Engineer: The target is the molybdopterin synthase sulfur carrier subunit from a Hyphomonadaceae bacterium: MAQFNVEIELYGAFRDFQQSGNIMLRLPIGANLAAIKAEFIAALKSHDPEFDSEALVEVSAFADDCTILGANYSLAGDAKLAILPPVNGG

The starting antibody Fv is: VH: QVQLQQSGPGLVKPSQTLSLTCTVAGGSVSSGDDPWSWIRQPAGKGLEWIGRIRYGRPTNYNPSLKSRVTISVDTSKNQFSLRLSSVTAEDTAVYYCARPIRLDFDKPPDEEVWGKGTTVTVSS VL: AIRMTQSPSSLSASVGDRVTITCQASQDVFIVVNWYQQKPGKAPKLLIYVTDNLDTGVPSRFSGSGFGTDFTFTISSLQPEDIATYYCQQLHDHTVTFGQGTKLEIK

A model of the two together, with the target as the first chain:
């Protein structure tokens, strides 16, 4: 099963994790948004074991350079995504 | 500074395939991750997105048109094209090609560029 | 697919007036809404991207705001050259939907 690099750019409150650069994930072909969220949460906990704000991730949106991502997203290759918390205006 | 030149017939008979081409000048249809889109507008009506292609990636289509639409790239001619099959009078519209912006949440995107439009009439 | 409903469908205003156009999405689109201006016989022109960012060269009298499902486009002081039809656009789940348009005329 093919595996892809997913780079997550950090915005708003997520910038507190920026000291190590963007978060890099490994996910298999066909991964949906729920899988990406789960791996992102695990990566944040790996960088900061005191991280307990899963609720923030759940109310945040993932976007690429074309669109906000939704229920039909399926990973088909290496990706560069942004995570946007609810208070990240514009 | 990218410019888009549209070509294709202005008159198409019902049940035939509409075929339009957009030639990219001042840039490359295959370089970078630039998206290339088709949009249409019936006379006096609103805008309808048809689809978007990025060279080397899966193409995205308007679900309402997906069964009849193909968008493709010809790198040797620096063009991207629209084919719309089984046309009816409801497909009569001005058709635009465009390079939409790429979203960026830190810096201004590159300029969005539109073709001038091609009026297509579907009539016997 | 997400529907974008614009209000009003048409509008007449005087030079110098503040003009407000709204757009409502049928589902949460977070902040990814753009605004376009289209003058008769011309291709649409991007004015505002991602809710509130002015495209390069767009006059500061244009502005946008919103979040989630409710978005607003404003012209702070209407000018004669602003006669056009205005469209909102959403980009969600790799599809694109335009609002039905708002035709703006000068009294």
């Amino acid at each position: 099963m093919a595996q892809f690099n997913v780079e997550i750019e950090l915005y708003g409150a997520f910038r507190d994790f920026q000291q190590s650069g963007n978060i890099m994930l490994r996910l298999p072909i066909g991964a949906n948004l729920a899988a990406i969220k789960a791996e992102f949460i695990a990566a944040l906990k790996s960088h900061d074991p005191e991280f307990d704000s899963e609720a923030l991730v759940e109310v945040s949106a993932f976007a690429d350079d074309c669109t906000i991502l939704g229920a039909n997203y399926s990973l088909a290759g290496d990706a560069k995504l942004a995570i946007l918390p609810p208070v990240n205006g514009g | 500074q990218v410019q888009l030149q549209q070509s294709g017939p202005g008159l198409v008979k019902p049940s035939q395939t509409l075929s339009l081409t957009c030639t990219v000048a001042g840039g490359s249809v295959s370089s970078g991750d630039d998206p290339w889109s088709w949009i249409r507008q019936p006379a006096g009506k609103g805008l309808e997105w048809i689809g978007r292609i990025r060279y080397g990636r899966p193409t995205n289509y308007n679900p309402s048109l997906k069964s009849r639409v193909t968008i493709s790239v010809d790198t040797s001619k620096n063009q991207f094209s629209l084919r719309l099959s089984s046309v009816t009078a409801e497909d009569t519209a001005v058709y635009y090609c465009a390079r939409p912006i790429r979203l960026d949440f830190d810096k201004p995107p590159d300029e969005e560029v539109w073709g001038k439009g091609t009026t297509v009439t579907v009539s016997s | 697919a997400i529907r974008m409903t614009q209000s009003p469908s048409s509008l007449s205003a005087s030079v110098g007036d503040r003009v407000t156009i709204t757009c409502q999405a049928s589902q949460d689109v977070f902040i990814v809404v753009n605004w376009y201006q289209q003058k008769p016989g011309k291709a649409p022109k991007l004015l505002i991207y991602v809710t509130d960012n002015l495209d390069t060269g767009v006059p500061s009298r244009f502005s946008g705001s919103g979040f989630g499902t409710d978005f607003t486009f404003t012209i702070s002081s209407l000018q004669p050259e602003d006669i056009a039809t205005y469209y909102c656009q959403q980009l969600h789940d790799h599809t694109v939907t335009f609002g039905q348009g708002t035709k703006l005329e000068i009294k």

Analyst: All structures and outcomes here come from computed models of the complex, not from measurement.

Engineer: Numbering each chain sequentially, what happens with heavy Arg102Lys and Leu103Phe?

Analyst: The modelled interface deteriorates sharply. In CDR-H3, Lys102 still touches target Asp65 but loses the salt bridge arginine makes there. Heavy Phe103 keeps the backbone hydrogen bond to that aspartate while losing contact with target Thr67. The missing charge pair is a plausible cause, though neither substitution is tested alone.

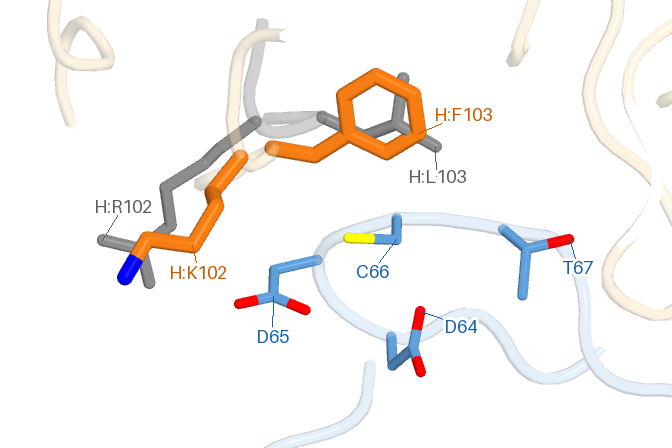
Heavy Arg102Lys and Leu103Phe beside target Asp65, Cys66 and Thr67, with old side chains gray, new ones orange and target residues blue. These views use one predicted model apiece and draw its polar contacts as dashes; the text counts only contacts that most of the models share.

Engineer: What about light Val32Thr with Asp93Ser?

Analyst: This design scores far below the start, with no reliable binding pose. Originally, light Val32 rests against target Ile68, and light Asp93 hydrogen bonds to the target backbone from Gly70 to Asn72. Threonine adds polarity at a hydrophobic contact, and serine may be too short to serve that loop.

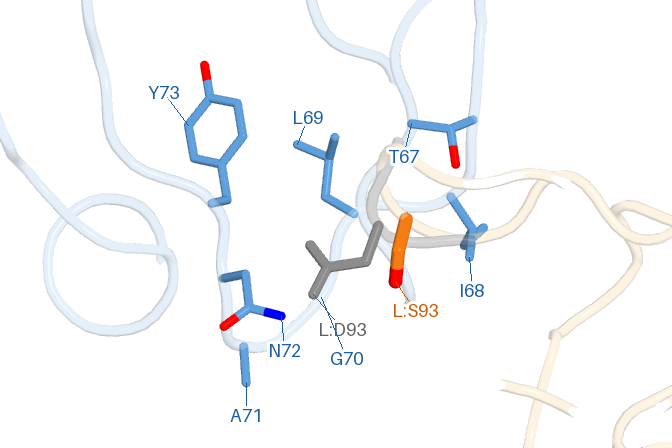
Light Asp93Ser, overlaid on the earlier pose, near target Gly70, Ala71 and Asn72.

Engineer: And heavy Phe105Trp with light Asp93Tyr?

Analyst: The calculation strongly disfavors them. Heavy Phe105 normally sits against target Tyr11, Ala63, Ala82 and Leu84, a largely hydrophobic patch. Both replacements add bulk, and tyrosine removes the carboxylate facing the target loop, but the complex is too uncertain to show their new contacts.

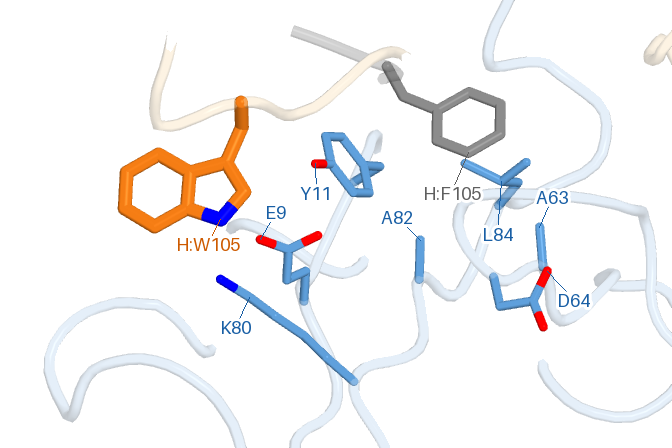
Heavy Phe105Trp, overlaid on the earlier pose, among target Tyr11, Ala63, Ala82 and Leu84.

Engineer: Suppose light Asp93Tyr comes with light Asp52Pro instead?

Analyst: Predicted affinity falls steeply, and no dependable pose emerges. Light Asp52 has no consistent target contact, though proline could distort CDR-L2. Tyr93 recurs here, suggesting that a large ring is a poor substitute for the compact aspartate.

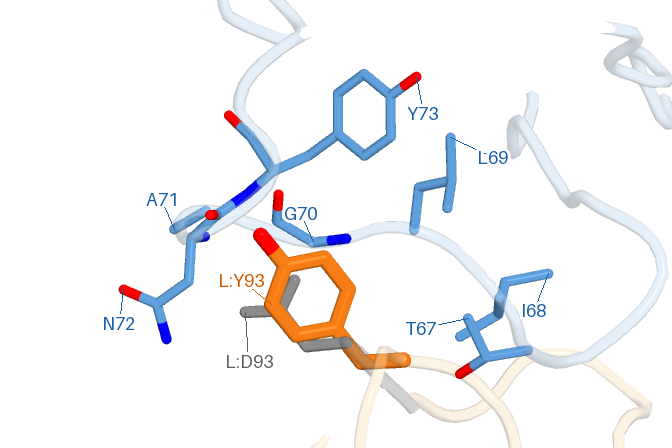
Light Asp93Tyr, overlaid on the earlier pose, along target Thr67 to Tyr73.

Engineer: How does heavy Phe105Trp fare with light Ile31Leu?

Analyst: It scores far below the incumbent, which is still the start. Light Ile31 makes no steady contact, so suspicion leans toward the larger ring at the target's hydrophobic patch. Without a trustworthy pose, however, an effect of leucine on CDR-L1 remains possible.

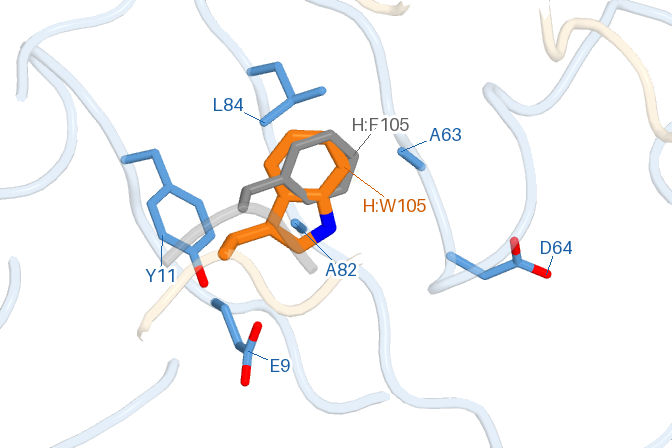
Heavy Phe105Trp near target Tyr11, Ala63, Ala82 and Leu84.

Engineer: What do light Phe30Pro and Asp93Ser do?

Analyst: The modelled interaction gets much weaker, and the antibody's placement is unresolved. Light Phe30 ordinarily covers target Ala61, Ile68, Leu84 and Pro86. Proline offers less surface and constrains the backbone, while serine removes the carboxylate, so both hydrophobic and polar contacts may suffer.

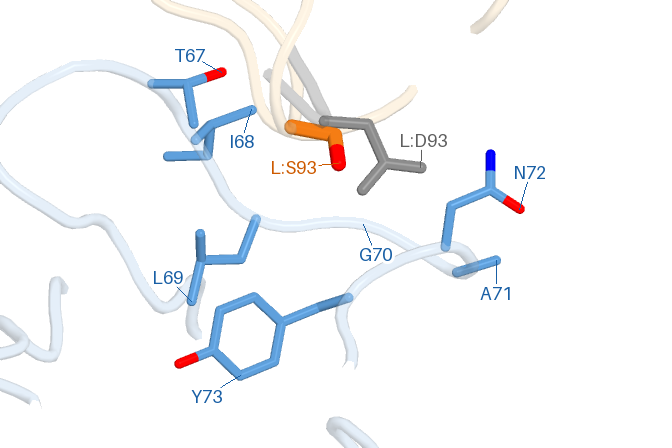
Light Asp93Ser, superimposed on the earlier pose, beside target Thr67 to Tyr73.

Engineer: And light Ile31Met with Asp93Asn?

Analyst: The modelled interface improves, making this the incumbent. Light Met31 reaches target Tyr11 and Leu84, where isoleucine has no steady contact. Light Asn93 keeps the backbone bonds to target Thr67 and Ile68 but loses the hydrogen bonds to Gly70, Ala71 and Asn72. Heavy Asp106 also loses its hydrogen bond to target Tyr11. Methionine's flexible hydrophobic reach plausibly outweighs those losses.

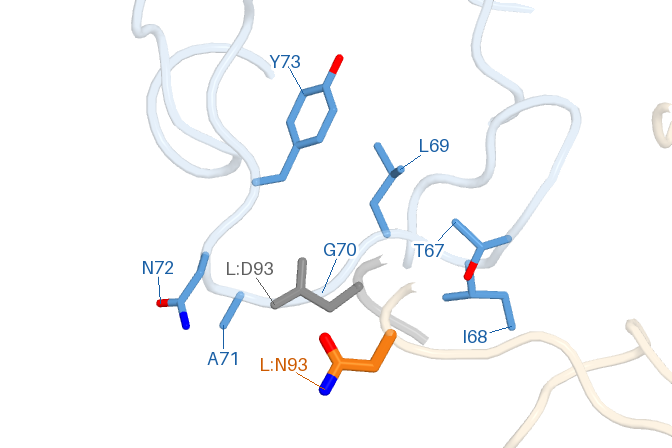
Light Asp93Asn beside target Thr67, Ile68, Gly70 and Asn72.

Engineer: From there, what about light Phe30Leu and Val32Tyr?

Analyst: Predicted affinity drops a long way, with no convincing pose. Both original residues touch target Ile68, and the phenylalanine extends across Ala61 and Leu84 to Pro86. Leucine may cover too little of that surface, while tyrosine may crowd the space valine fills.

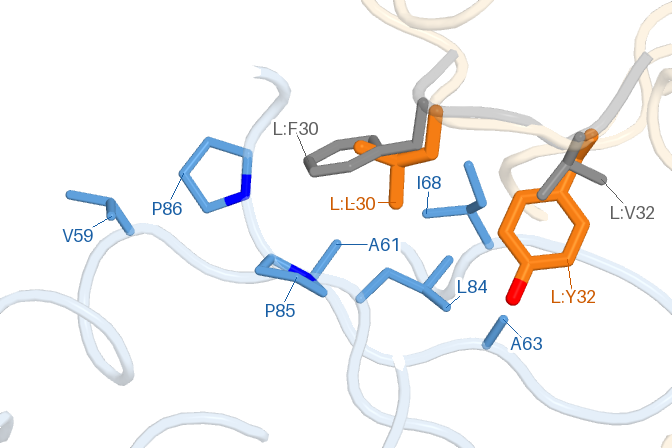
Light Phe30Leu and Val32Tyr, overlaid on the earlier pose, around target Ala61, Ile68 and Leu84.

Engineer: How about heavy Phe105Leu with light Leu91Phe?

Analyst: That pair is heavily disfavored by the calculation, and its geometry is uncertain. Heavy position 105 gives up its ring against target Ala63, Ala82 and Leu84. Light Leu91 touches target Cys66 and bonds backbone to backbone with Ile68, an alignment that a bulkier side chain might disturb.

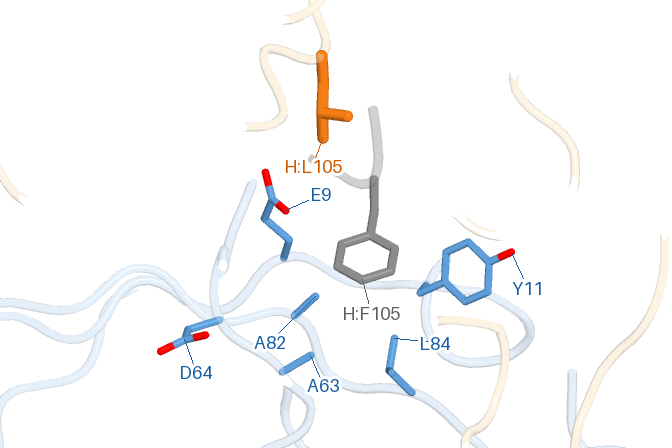
Heavy Phe105Leu, overlaid on the earlier pose, facing target Ala63, Ala82 and Leu84.

Engineer: And light Phe30Met with Leu91Gly?

Analyst: They score far below the incumbent. Methionine removes the flat ring lying over target Ile68 and its neighbors, and glycine may loosen the CDR-L3 backbone that bonds to the same residue. Both are inferences from the old contacts, since the new pose is unreliable.

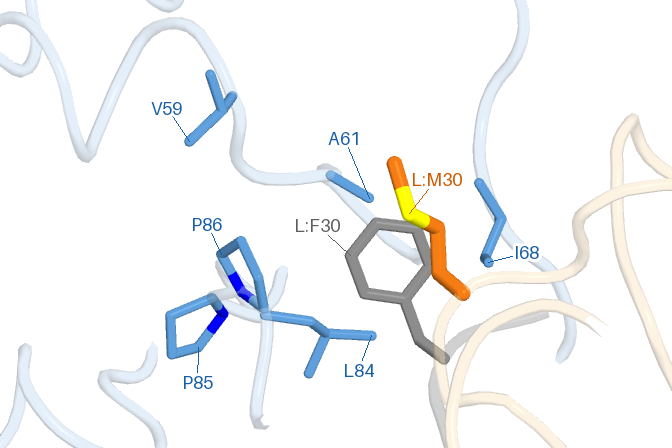
Light Phe30Met near target Ala61, Ile68, Leu84 and Pro86.

Engineer: What happens with heavy Arg57Gln and the reversal light Asn93Asp?

Analyst: Predicted affinity rises, and both are carried forward. Light Asp93 regains hydrogen bonds to the backbone of target Gly70 and Asn72, and to the Asn72 side chain. A carboxylate is a good acceptor for such amide groups. Light Met31 stays, though it loses contact with target Tyr11. Neither residue at heavy 57 steadily touches the target, so aspartate is the likelier contributor, but an indirect effect of glutamine is possible.

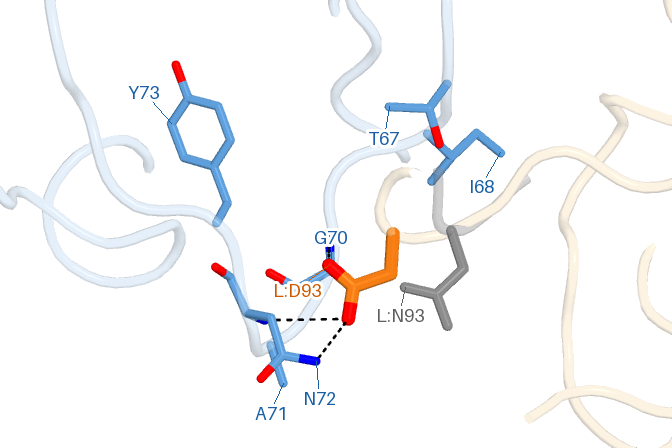
Light Asn93Asp beside target Gly70, Ala71 and Asn72.

Engineer: What about light Val29Tyr with Asp93Asn?

Analyst: The modelled interface deteriorates greatly. Light position 29 goes from grazing target Ile68 to grazing Val87. Light Asn93 keeps most of its hydrogen bonds but loses the one to the backbone of target Asn72, and light Leu91 loses its bond to target Thr67. These modest changes don't fully explain so large a drop.

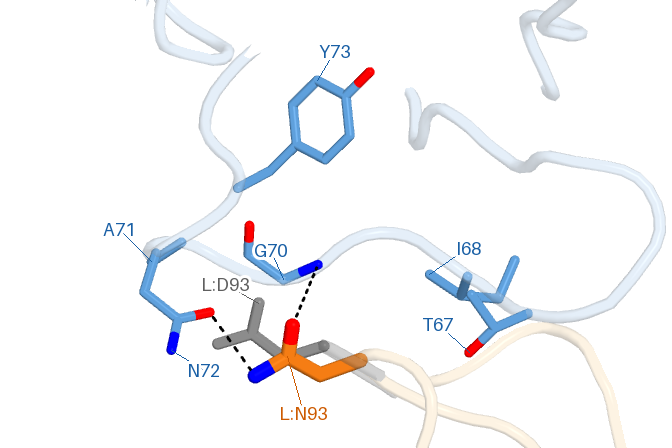
Light Asp93Asn near target Thr67, Gly70 and Asn72.

Engineer: How do heavy Leu103Trp and light Val32Met fare?

Analyst: The modelled interaction becomes far weaker. The larger side chains do add contacts, heavy Trp103 with target Asp64 and light Met32 with target Thr67. However, heavy Phe105 loses target Ala63, heavy Asp106 no longer rests against target Tyr11, and light Asp93 loses its backbone bond to target Thr67. The extra bulk may displace more valuable interactions.

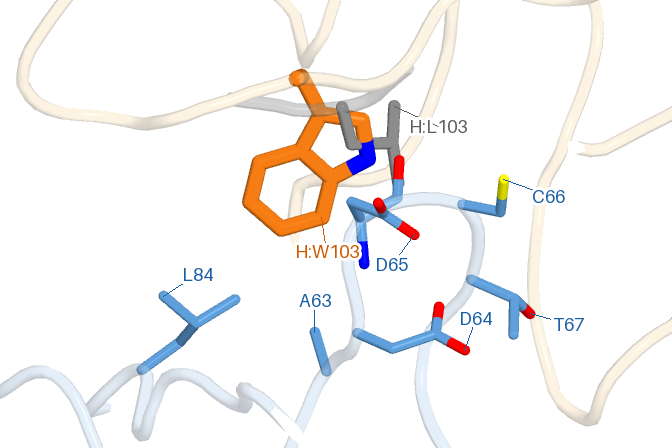
Heavy Leu103Trp against target Asp64, Asp65 and Cys66.

Engineer: And heavy Phe105Tyr with light Leu91Thr?

Analyst: The calculation disfavors this design by a wide margin. Heavy Tyr105 touches the same residues as phenylalanine, and light Thr91 adds a hydrogen bond to the backbone of target Cys66, while light His92 loses its bond to target Thr67. Burying hydroxyls in place of nonpolar groups may cost more than the new bond repays.

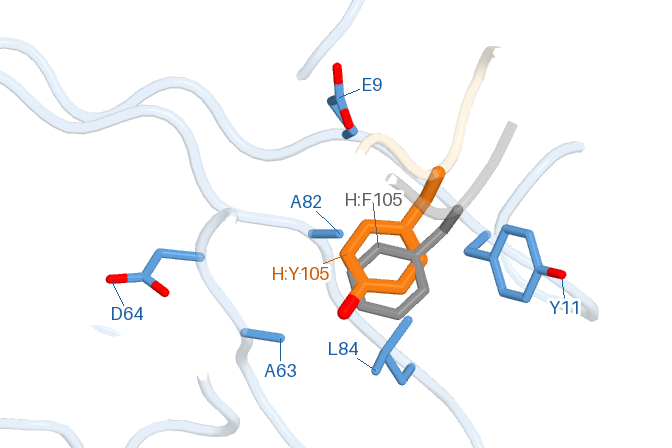
Heavy Phe105Tyr among target Tyr11, Ala63, Ala82 and Leu84.

Engineer: What do light His92Tyr and His94Gly do?

Analyst: This design scores above the incumbent and replaces it. Light Tyr92 lies against target Gly70 as well as Ile68, though its backbone bond to target Thr67 is lost. Light Gly94 keeps its own backbone bond to Thr67 while giving up histidine's packing against target Thr67 and Tyr73. Heavy Pro58 also gains contact with target Ala76. A broader ring and a smaller neighbor may let the loop settle better, but their effects can't be separated.

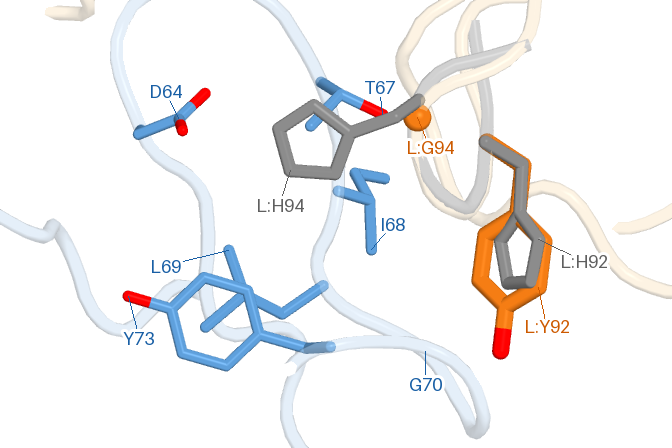
Light His92Tyr and His94Gly beside target Thr67, Ile68, Gly70 and Tyr73.

Engineer: What about heavy Phe105Trp with light Tyr92His?

Analyst: Predicted affinity falls. Heavy Trp105 reaches the same patch as phenylalanine, but light His92 loses target Gly70 and heavy Leu103 loses target Cys66. That fits a useful role for light Tyr92, although tryptophan could share responsibility.

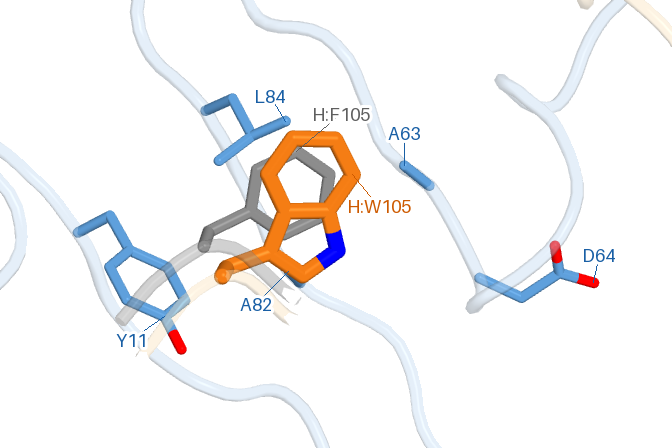
Heavy Phe105Trp facing target Tyr11, Ala63, Ala82 and Leu84.

Engineer: And heavy Phe105Trp with light Phe30Met?

Analyst: The modelled interaction gets weaker. Both positions keep their target partners, but light Met31 shifts from target Leu84 to Ile68, and light Leu91 loses its backbone bond to Ile68. Differently shaped side chains can apparently touch the same residues while unsettling the fit nearby.

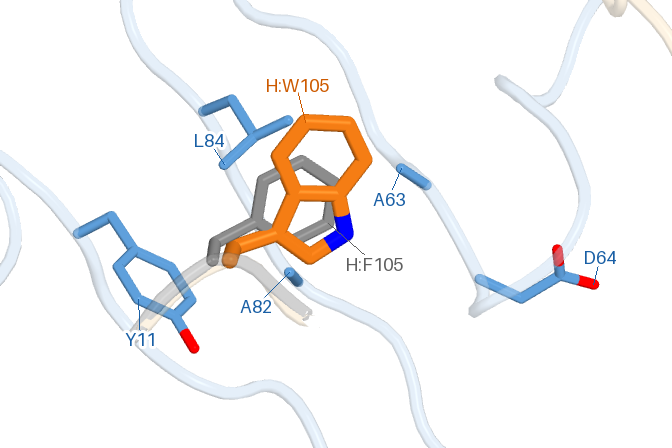
Heavy Phe105Trp beside target Tyr11, Ala63, Asp64 and Leu84.

Engineer: How about heavy Phe105Ile with light Phe30Val?

Analyst: The modelled interface deteriorates severely. Heavy Ile105 retains only target Tyr11, losing Ala63, Ala82 and Leu84. Light Val30 keeps target Ile68 but loses Ala61. These branched side chains are hydrophobic, yet they seem too short to cover what the rings do.

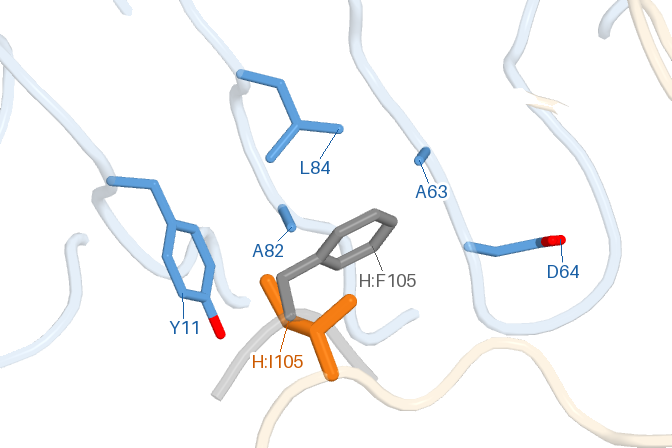
Heavy Phe105Ile near target Tyr11, Ala63, Ala82 and Leu84.

Engineer: Which design comes out best overall?

Analyst: The one carrying heavy Arg57Gln and light Ile31Met, His92Tyr and His94Gly. It scores far above the start, and its interface is predicted with confidence: VH: QVQLQQSGPGLVKPSQTLSLTCTVAGGSVSSGDDPWSWIRQPAGKGLEWIGRIRYGQPTNYNPSLKSRVTISVDTSKNQFSLRLSSVTAEDTAVYYCARPIRLDFDKPPDEEVWGKGTTVTVSS VL: AIRMTQSPSSLSASVGDRVTITCQASQDVFMVVNWYQQKPGKAPKLLIYVTDNLDTGVPSRFSGSGFGTDFTFTISSLQPEDIATYYCQQLYDGTVTFGQGTKLEIK

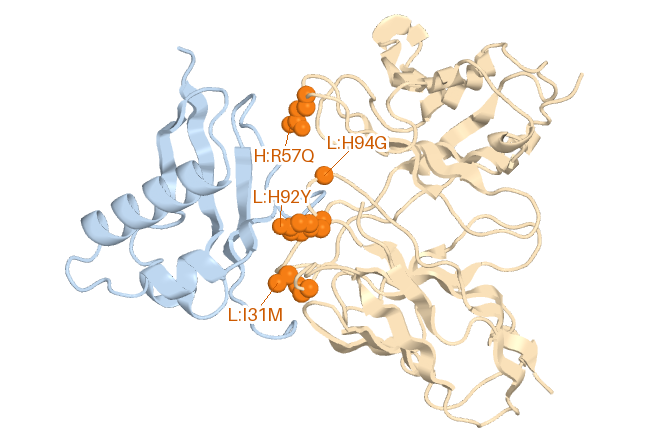
The final complex, with the target pale blue, the binder pale orange and side chains that differ from the start as orange spheres.

Engineer: So what does this target want from a binder?

Analyst: The predictions favor phenylalanine at heavy 105, against target Tyr11, Ala63, Ala82 and Leu84, and at light 30, against target Ala61 and Ile68. Flexible light Met31 and small light Val32 complete that hydrophobic surface. Around it, heavy Arg54 and Arg102 pair with target Asp65, heavy Leu103 bonds to that residue's backbone, and heavy Asp106 pairs with target Arg15.

Along target Thr67 to Asn72, they favor a CDR-L3 held by backbone hydrogen bonds, with leucine at light 91, tyrosine at 92, aspartate at 93 and glycine at 94. Asparagine at 93 appears in one improved design, but aspartate makes the fuller network.

They disfavor designs that resize or hydroxylate heavy Phe105, replace light Phe30, enlarge heavy 103 or light 32, or put serine or tyrosine at light 93. Because the substitutions all come in pairs, each single-position preference remains an inference.